Side-chain substitutions in an antibody against a Caballeronia host attachment protein

The target was the host attachment protein from an unclassified Caballeronia.

Target sequence: MTAITWVLAADDSRARIFETRGLKLDLRQIEELRNPAPRAPQSNERDRQFAKTVAEMLERSRVNHRFDRLRLAVEPRFLGTLREYLSIEIQKLVHEDASEDSAGMSARRPF

Starting antibody Fv, with each chain numbered sequentially: VH: EVQLVESGGGVVQPGGSLRLSCAVSGFTLSYYYMHWVRQAPGKGLDWVSLILASGGKTYYADSVKGRFTISRDSSKNSLYLQMNSLRTEDTALYYCAKDKIYISPYSRSIIDIWGQGTMVTVSS VL: DIQMTQSPSSLSASVGDRVTITCRASQSISSSLNWYQQKPGKAPKLLIYVASKLQSGVPSRFSGSGSGTDFTLTISSLQPEDFATYYCQQGYSYLSTFGPGTKVDIK

Folding the sequences together gives this model.
Amino acid sequence: MTAITWVLAADDSRARIFETRGLKLDLRQIEELRNPAPRAPQSNERDRQFAKTVAEMLERSRVNHRFDRLRLAVEPRFLGTLREYLSIEIQKLVHEDASEDSAGMSARRPF
Amino acid sequence: EVQLVESGGGVVQPGGSLRLSCAVSGFTLSYYYMHWVRQAPGKGLDWVSLILASGGKTYYADSVKGRFTISRDSSKNSLYLQMNSLRTEDTALYYCAKDKIYISPYSRSIIDIWGQGTMVTVSS
Amino acid sequence: DIQMTQSPSSLSASVGDRVTITCRASQSISSSLNWYQQKPGKAPKLLIYVASKLQSGVPSRFSGSGSGTDFTLTISSLQPEDFATYYCQQGYSYLSTFGPGTKVDIK
């Protein structure tokens, strides 16, 4: 059984999910969420609501066995808020330990 | 360039109040967990308080719970510590500090960047 | 509350020596242990996070190891600028705690 890897590429305005089998670099976009709230500087509520939406989508997908591993390509400015809403079970599936240093490097170009 | 600049320290009598401020530049404060950590003269580091990035959850050391309140103002990119009912044992240099984002089911805090501190002296 | 201890409380060593500092937690913290260096009159600086990961800009002579309750910071070849006090910190809980510190004096 080939492991399904999801890559979340996200910032405070958009979250995209890419899927691949195993650790291959052939990523296919399978989901996109957009933050319906307009971008505003220093808007914590806007970011919290979108982070909740993204985290809930990931948890539903995990419960439905849609992926086995998760890689985060999330801009550091959004990752901090998103981190608070990720379930422990989702955090266990992060393929490589994510930090603001490594997550920022891959957020722009997951493929 | 990242900077954290604490202010608002001073000399106060026991039972008094002070409000510490931390002006942050080089990053958006509300995207990170933020800490207050203190150090009494000649002593070790003593963690005081944490506010999470969402702003909805705060944590305090038992020694300050009920007396200190951590808060922030995102529009000013500033962190605050309201200190009430101060005691002589609260005398310390108070650091503002930034947490490093790290995703792990087991790691909740990594303090990566510190300010220079503001001195609070509680004496009669 | 997770209590942290460190050993030794102080040491003196010569330039070039290998220095080892230990930290112990009162309960398992997995690998959630961070190390800080503080020079006199300065703010602390992160050296090692999550037991063994080297912070950017920190010299490779610093290394960390351990898991569970017992952790070690090693300086492979002590330099004059390493005169400082070293603190461990558990980041396992939102209620962080620091160890009492280890002072390193250079002869």
């Amino acid at each position: 059984m080939t492991a399904i890897t999801w890559v979340l590429a996200a910032d405070d305005s958009r979250a995209r999910i890419f899927e691949t089998r195993g650790l291959k670099l052939d990523l296919r976009q399978i989901e996109e969420l957009r933050n319906p709230a307009p971008r505003a500087p220093q808007s914590n509520e806007r970011d919290r609501q979108f982070a909740k939406t993204v985290a809930e989508m990931l948890e539903r997908s995990r419960v439905n066995h849609r992926f086995d591993r998760l890689r985060l390509a999330v801009e550091p400015r959004f990752l901090g808020t998103l981190r608070e809403y990720l379930s422990i079970e989702i955090q266990k599936l992060v393929h490589e330990d994510a930090s603001e240093d490594s997550a920022g490097m891959s957020a722009r170009r997951p493929f | 360039e990242v900077q954290l600049v604490e202010s608002g320290g001073g000399v106060v009598q026991p039972g008094g109040s002070l409000r510490l401020s931390c002006a942050v530049s080089g990053f958006t404060l509300s995207y990170y967990y933020m800490h207050w950590v203190r150090q009494a003269p000649g002593k070790g580091l003593d963690w005081v308080s944490l506010i999470l990035a969402s702003g909805g959850k705060t944590y305090y050391a038992d020694s300050v719970k009920g007396r200190f309140t951590i808060s922030r103002d995102s529009s000013k990119n500033s962190l605050y510590l309201q200190m009430n009912s101060l005691r002589t044992e609260d005398t310390a240099l108070y650091y503002c500090a930034k947490d490093k984002i790290y995703i792990s089911p087991y790691s909740r805090s990594i303090i990566d960047i510190w300010g220079q501190g503001t001195m609070v002296t509680v004496s009669s | 509350d997770i209590q942290m201890t460190q050993s030794p409380s102080s040491l003196s060593a010569s330039v070039g020596d290998r220095v080892t500092i230990t930290c112990r937690a009162s309960q398992s913290i997995s690998s959630s242990l961070n190390w800080y260096q503080q020079k006199p009159g300065k703010a602390p600086k992160l050296l090692i996070y999550v037991a063994s990961k080297l912070q950017s800009g920190v010299p490779s002579r610093f290394s960390g190891s351990g898991s569970g309750t017992d952790f070690t910071l090693t300086i492979s070849s002590l330099q004059p600028e390493d005169f400082a006090t070293y603190y461990c910190q558990q980041g396992y809980s939102y209620l962080s705690t620091f160890g009492p510190g280890t002072k390193v004096d250079i002869k």

Every structure and binding outcome here was computed rather than measured.

The first candidate carried heavy Y33F and light S30Y, and with these in place it was predicted to bind more tightly than the starting design. Without its hydroxyl, the heavy 33 ring still lay against target R83 and E84, while light 30 made no lasting contact in either form. Backbone hydrogen bonds appeared between heavy K100 and target R83, and between heavy S104 and target Q91, suggesting a better-seated CDR-H3 loop. This candidate became the baseline.

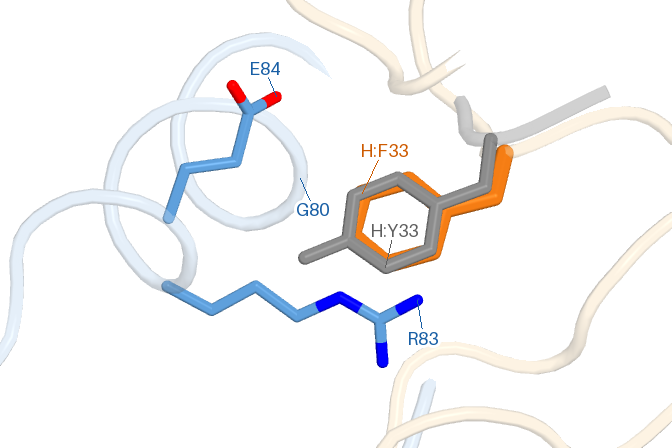
Heavy Y33F, with the old side chain in gray, the new one in orange, and target G80, R83 and E84 in blue. Throughout, dashed lines are the polar contacts of just the one model drawn; some don't hold up in repeat predictions, and the text doesn't count them.

Heavy S30G with heavy K100L weakened predicted binding, so the baseline stayed. Leucine kept the backbone hydrogen bond to target R83 but had no charge for the salt bridge to target D101. Glycine gave up a faint contact with target N44. Heavy K98 also lost its salt bridge to target E100, so poorer pairing with this acidic loop was a plausible cause.

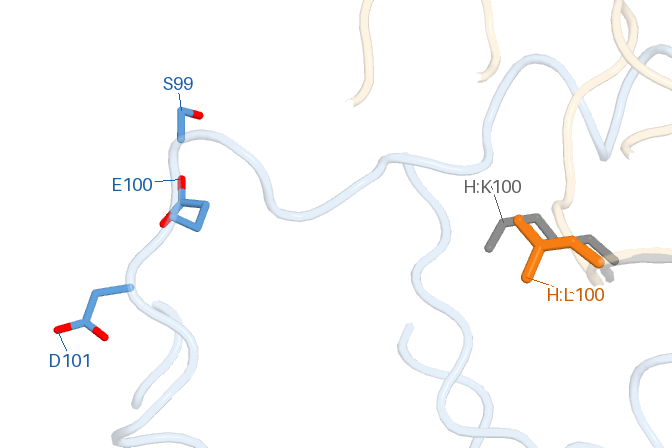
Heavy K100L beside target S99, E100 and D101.

After heavy Y32H and D99W, the modelled hold on the target was far looser than the baseline's. Heavy Y32 had rested on target E100, and heavy D99 had formed a salt bridge with target R83. The candidate could not be placed reliably, leaving its contacts unknown. Tryptophan may have been too bulky for the aspartate's space.

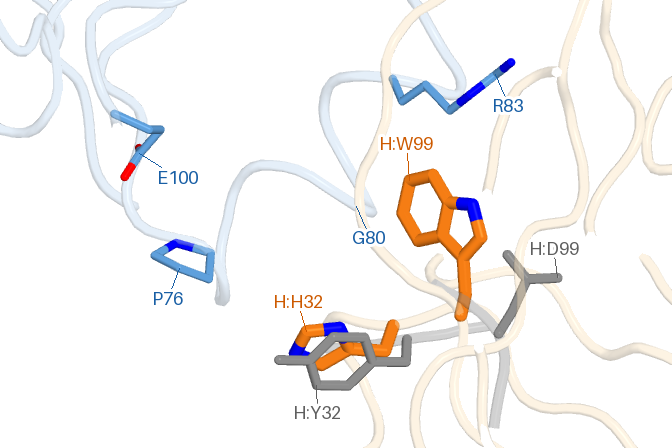
Heavy D99W and Y32H with target P76, G80, R83 and E100.

Set against the baseline, heavy Y31K with S104D came out far weaker in the prediction, and no dependable arrangement emerged. Heavy Y31 had leaned on target P76 and R77, where a lysine might be repelled by the arginine. Heavy S104 had made a backbone hydrogen bond with target Q91, and adding charge there may also have hurt.

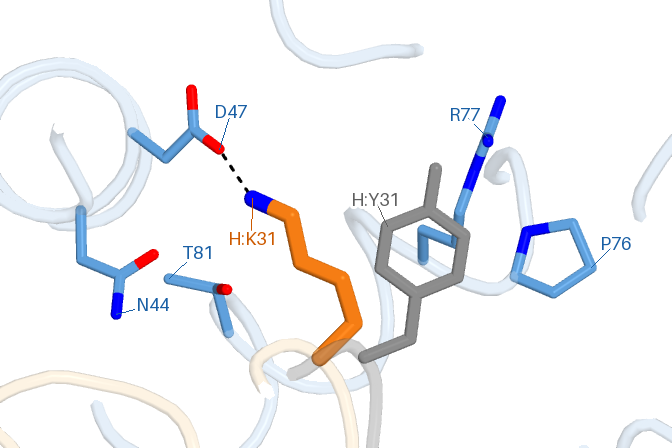
Heavy Y31K near target N44, P76 and R77.

For heavy G56D with K100D, computed association was strongly disfavored relative to the baseline. The bound geometry was uncertain. Heavy G56 had only grazed target R48, but heavy K100 had paired with target D101, and reversing its charge presumably set acid against acid.

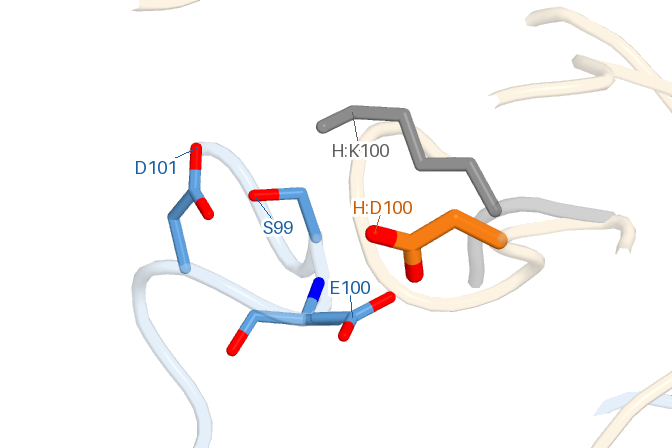
Heavy K100D, laid onto the earlier design's pose, with target S99, E100 and D101.

Heavy F33Y with D99E was expected to impair binding. The restored tyrosine still met target R83 and E84, and the longer glutamate still bridged to target R83, so the direct contacts explained little. The backbone hydrogen bond between heavy S104 and target Q91, gained in the first candidate, disappeared.

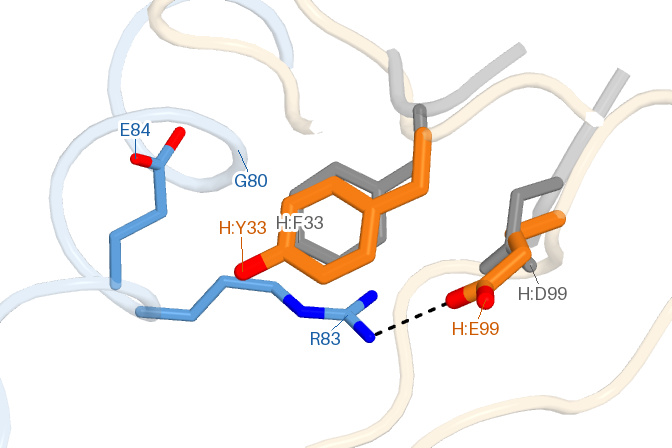
Heavy F33Y and D99E beside target G80, R83 and E84.

Once heavy D99E was combined with heavy Y106E instead, the antibody was predicted to bind far more loosely than the baseline. Heavy D99 had paired with target R83, and heavy Y106 had just brushed target K92. An acid near that lysine might seem attractive, but without a trustworthy structure the drop went unexplained.

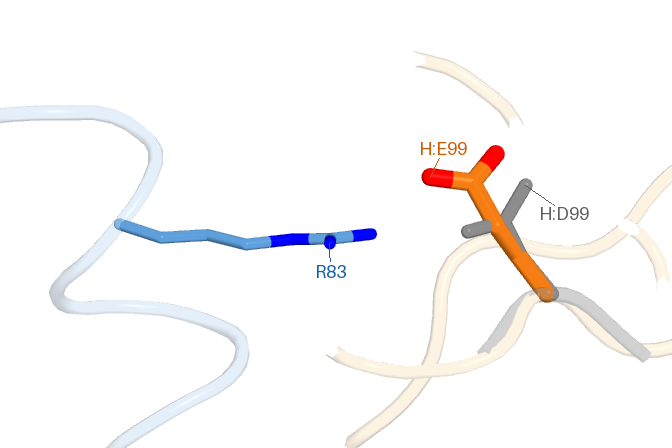
Heavy D99E, laid onto the earlier design's pose, with target R83.

Heavy G56E with I101W greatly weakened predicted binding and left the antibody's placement unresolved. Heavy G56 had lain at the fringe of target R48. Heavy I101 had nestled against target L79 and G80 while bonding backbone to backbone with target E100. A tryptophan may not have fitted so close to the helix, though the glutamate could have contributed.

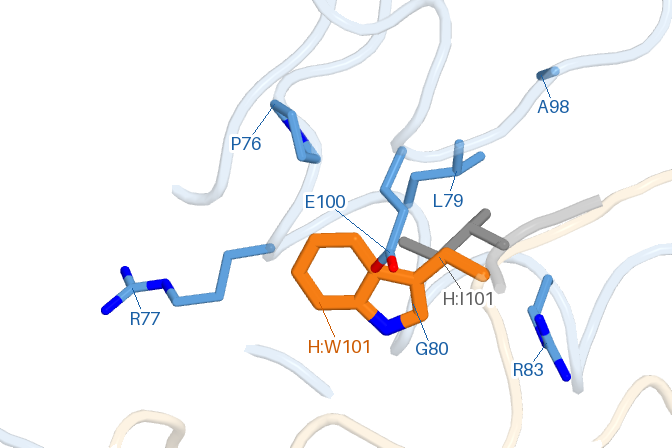
Heavy I101W among target L79, G80, R83 and E100.

After heavy F33I and D99G, the antibody held on about as tightly as the baseline in the model, and the pair was not kept. Isoleucine lost the ring's contacts with target R83 and E84. Glycine lost the salt bridge to target R83 and only skimmed target E100. Heavy S107 replaced heavy K100 in making a backbone hydrogen bond to target R83, so the loop may have adjusted to compensate.

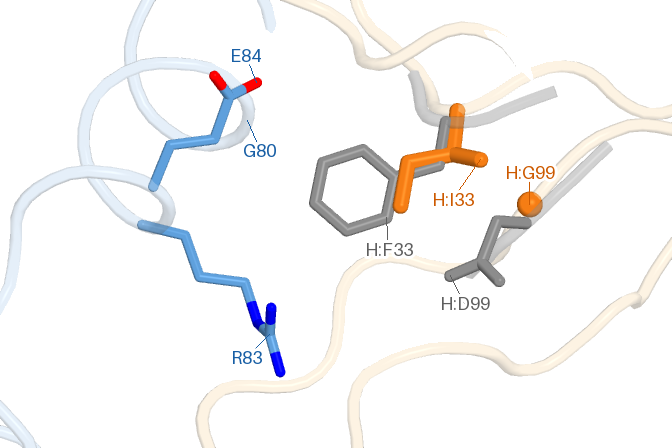
Heavy F33I and D99G with target G80, R83 and E84.

Compared with the baseline, the candidate with heavy G56S and S104G was the tighter predicted binder. Where glycine had scarcely reached target R48, heavy S56 in CDR-H2 packed against it and hydrogen bonded to target E84, a role suited to a small hydroxyl side chain. Heavy G104 kept the backbone bond to target Q91, and heavy Y106 settled onto target I88. Either substitution could have driven the gain, and both entered the baseline.

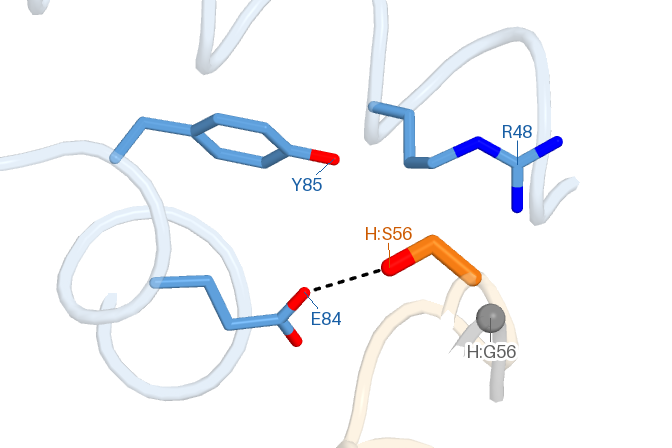
Heavy G56S beside target R48, E84 and Y85.

With heavy Y31L and I103H, modelled association was far less favorable than for the new baseline, and no credible complex formed. Heavy I103 had sat in a largely hydrophobic pocket lined by target L72, L79, R83, Q91, V94 and A98, likely a poor home for polar histidine. Removing the heavy Y31 ring from target P76 and R77 may have added to the cost.

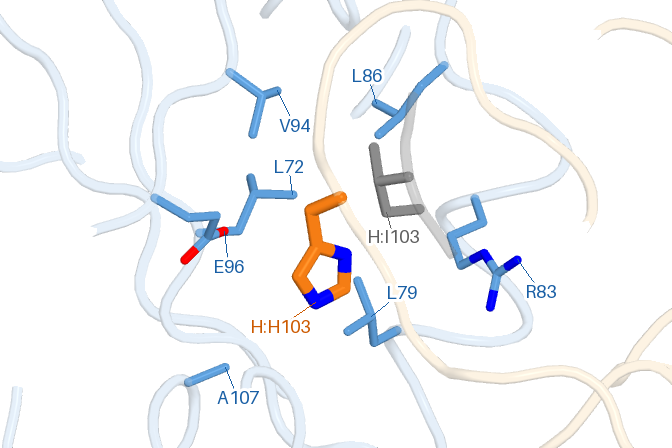
Heavy I103H among target L72, L79, R83, L86 and V94.

Heavy L52I with A53N was expected to impair binding severely. Isoleucine lost the leucine's contact with target E84. Alanine had sat against target G80 with a backbone hydrogen bond to target E84, whereas asparagine only grazed target G80 and T81. The antibody shifted, separating heavy Y32 from target E100 and heavy F33 from target R83. Perhaps this close approach to the helix left little room for different shapes.

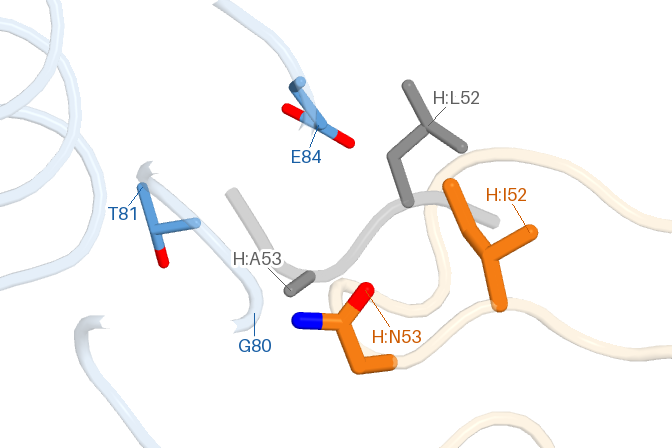
Heavy A53N and L52I with target G80, T81 and E84.

Once heavy Y32I and L52F were introduced, the antibody was predicted to bind more tightly. Isoleucine gave up the tyrosine's packing and hydrogen bond with target E100, while phenylalanine kept the contact with target E84 using a broader surface. Heavy S30 gained a hydrogen bond to target N44, and heavy Y31 bonded to target R77 and packed against target G80. These gains may have outweighed the losses, which included heavy A53 against target G80 and heavy S54 against target T81. The pair joined the baseline.

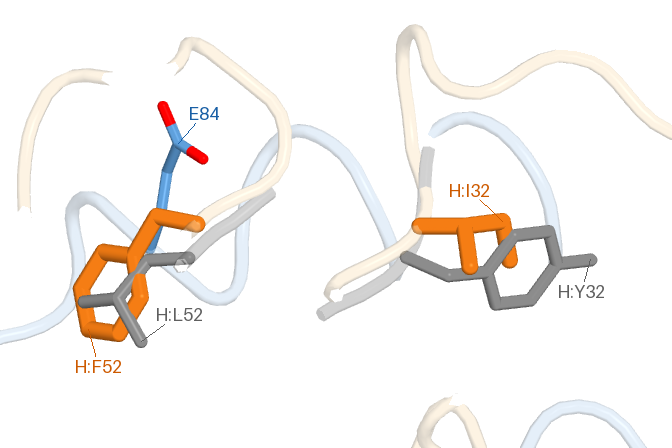
Heavy L52F and Y32I with target E84, the old binder laid onto the new pose.

Heavy Y31V with D99G sharply weakened computed binding, leaving no reliable structure. Valine could not reproduce the tyrosine's hydroxyl or ring beside target R77 and G80, and glycine could not form the salt bridge to target R83. Since heavy D99G had been tolerated earlier, suspicion fell on the valine, although the surrounding sequence differed.

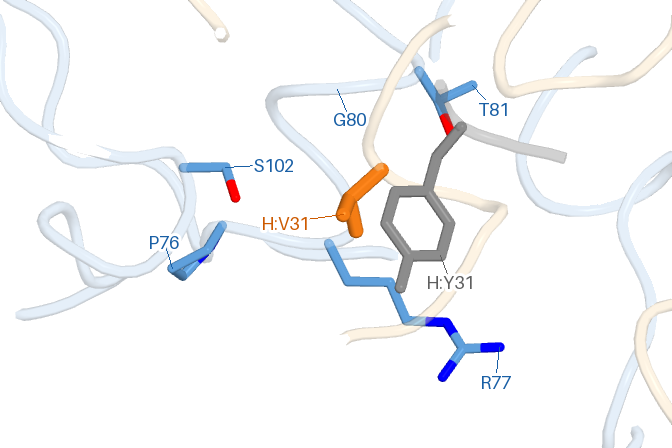
Heavy Y31V near target P76, R77, G80 and T81.

After heavy Y31T and K100Y, the predicted grip was far looser than the baseline's. Threonine still touched target R77 but lost the hydrogen bond to it and the contact with target G80. Heavy Y100 lost the salt bridge to target D101 and hardly reached target R83. The antibody moved, and new contacts between heavy Y102 and target E96 apparently did not make up for bonds lost at target E100 and D101.

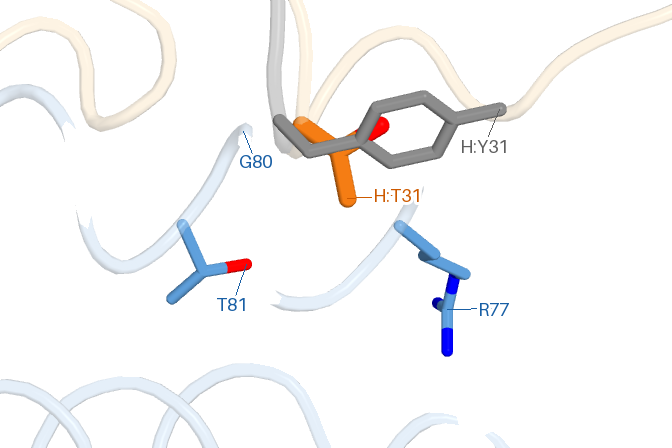
Heavy Y31T beside target R77, G80 and T81.

The candidate with heavy F33M and I103V bound about the same as the baseline in the prediction and was not carried forward. Methionine retained only a glancing contact with target R83, where the ring had covered target R83 and E84. Valine stayed against target L72, L79 and R83, trading target Q91, V94 and A98 for L86. Salt bridges to target E100 and D101 vanished, perhaps offset by gains such as light K53 pairing with target E96.

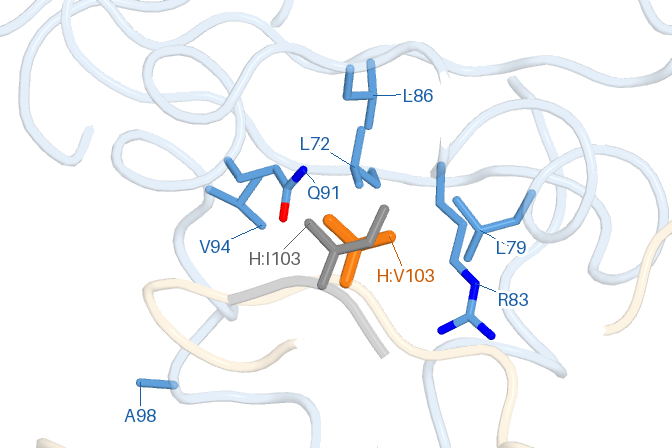
Heavy I103V among target L72, L79, R83, L86 and V94.

For heavy F33T with I101A, predicted association was strongly disfavored, and the baseline stood. Heavy F33 had lain on target R83 and E84, and heavy I101 on target L79, G80 and E100. The new contacts could not be established, but shrinking both side chains probably removed too much packing surface.

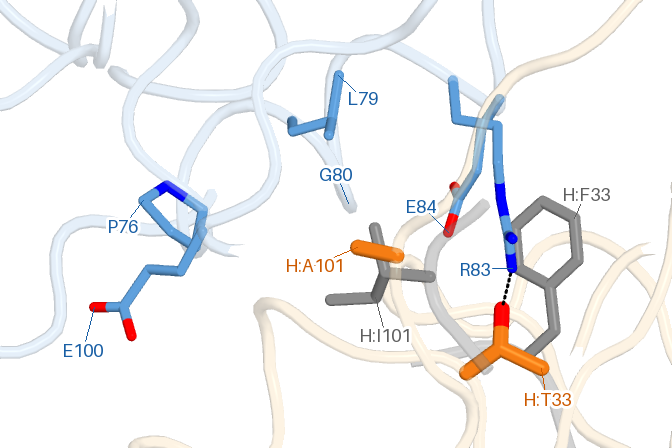
Heavy I101A and F33T with target L79, G80, R83, E84 and E100.

The best design therefore carried heavy Y32I, Y33F, L52F, G56S and S104G, plus light S30Y. It was predicted to bind far better than the start, with a confidently modelled interface.

Final sequence: VH: EVQLVESGGGVVQPGGSLRLSCAVSGFTLSYIFMHWVRQAPGKGLDWVSLIFASGSKTYYADSVKGRFTISRDSSKNSLYLQMNSLRTEDTALYYCAKDKIYIGPYSRSIIDIWGQGTMVTVSS VL: DIQMTQSPSSLSASVGDRVTITCRASQSIYSSLNWYQQKPGKAPKLLIYVASKLQSGVPSRFSGSGSGTDFTLTISSLQPEDFATYYCQQGYSYLSTFGPGTKVDIK

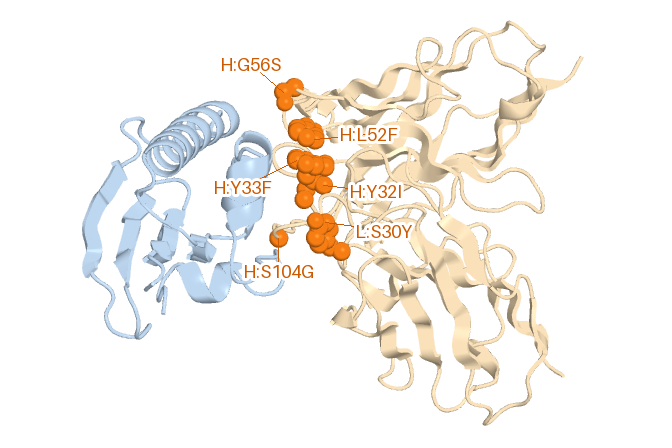
The final complex, with the target in pale blue, the binder in pale orange, and side chains that differ from the start as orange spheres.

The predictions favored an interface carried by the heavy chain, though paired substitutions made each positional preference an inference. In CDR-H3, they favored isoleucine at heavy 101 against target L79 and G80, and an aliphatic residue at heavy 103 in the pocket around target L72 and L79. Lysines at heavy 98, heavy 100 and light 53 matched target E100, D101 and D97, respectively. Along the target's helix, the preferred design set tyrosine at heavy 31 against target R77. It surrounded target E84 with phenylalanines at heavy 33 and 52 and small residues at heavy 53, 54 and 56.

The models allowed some latitude at heavy 32 and 33, and the salt bridge from heavy D99 to target R83 was dispensable in one setting. They disfavored every candidate that replaced heavy Y31, K100 or I101, enlarged heavy A53 or D99, put histidine at heavy 103, or added an acid at heavy 56, 104 or 106.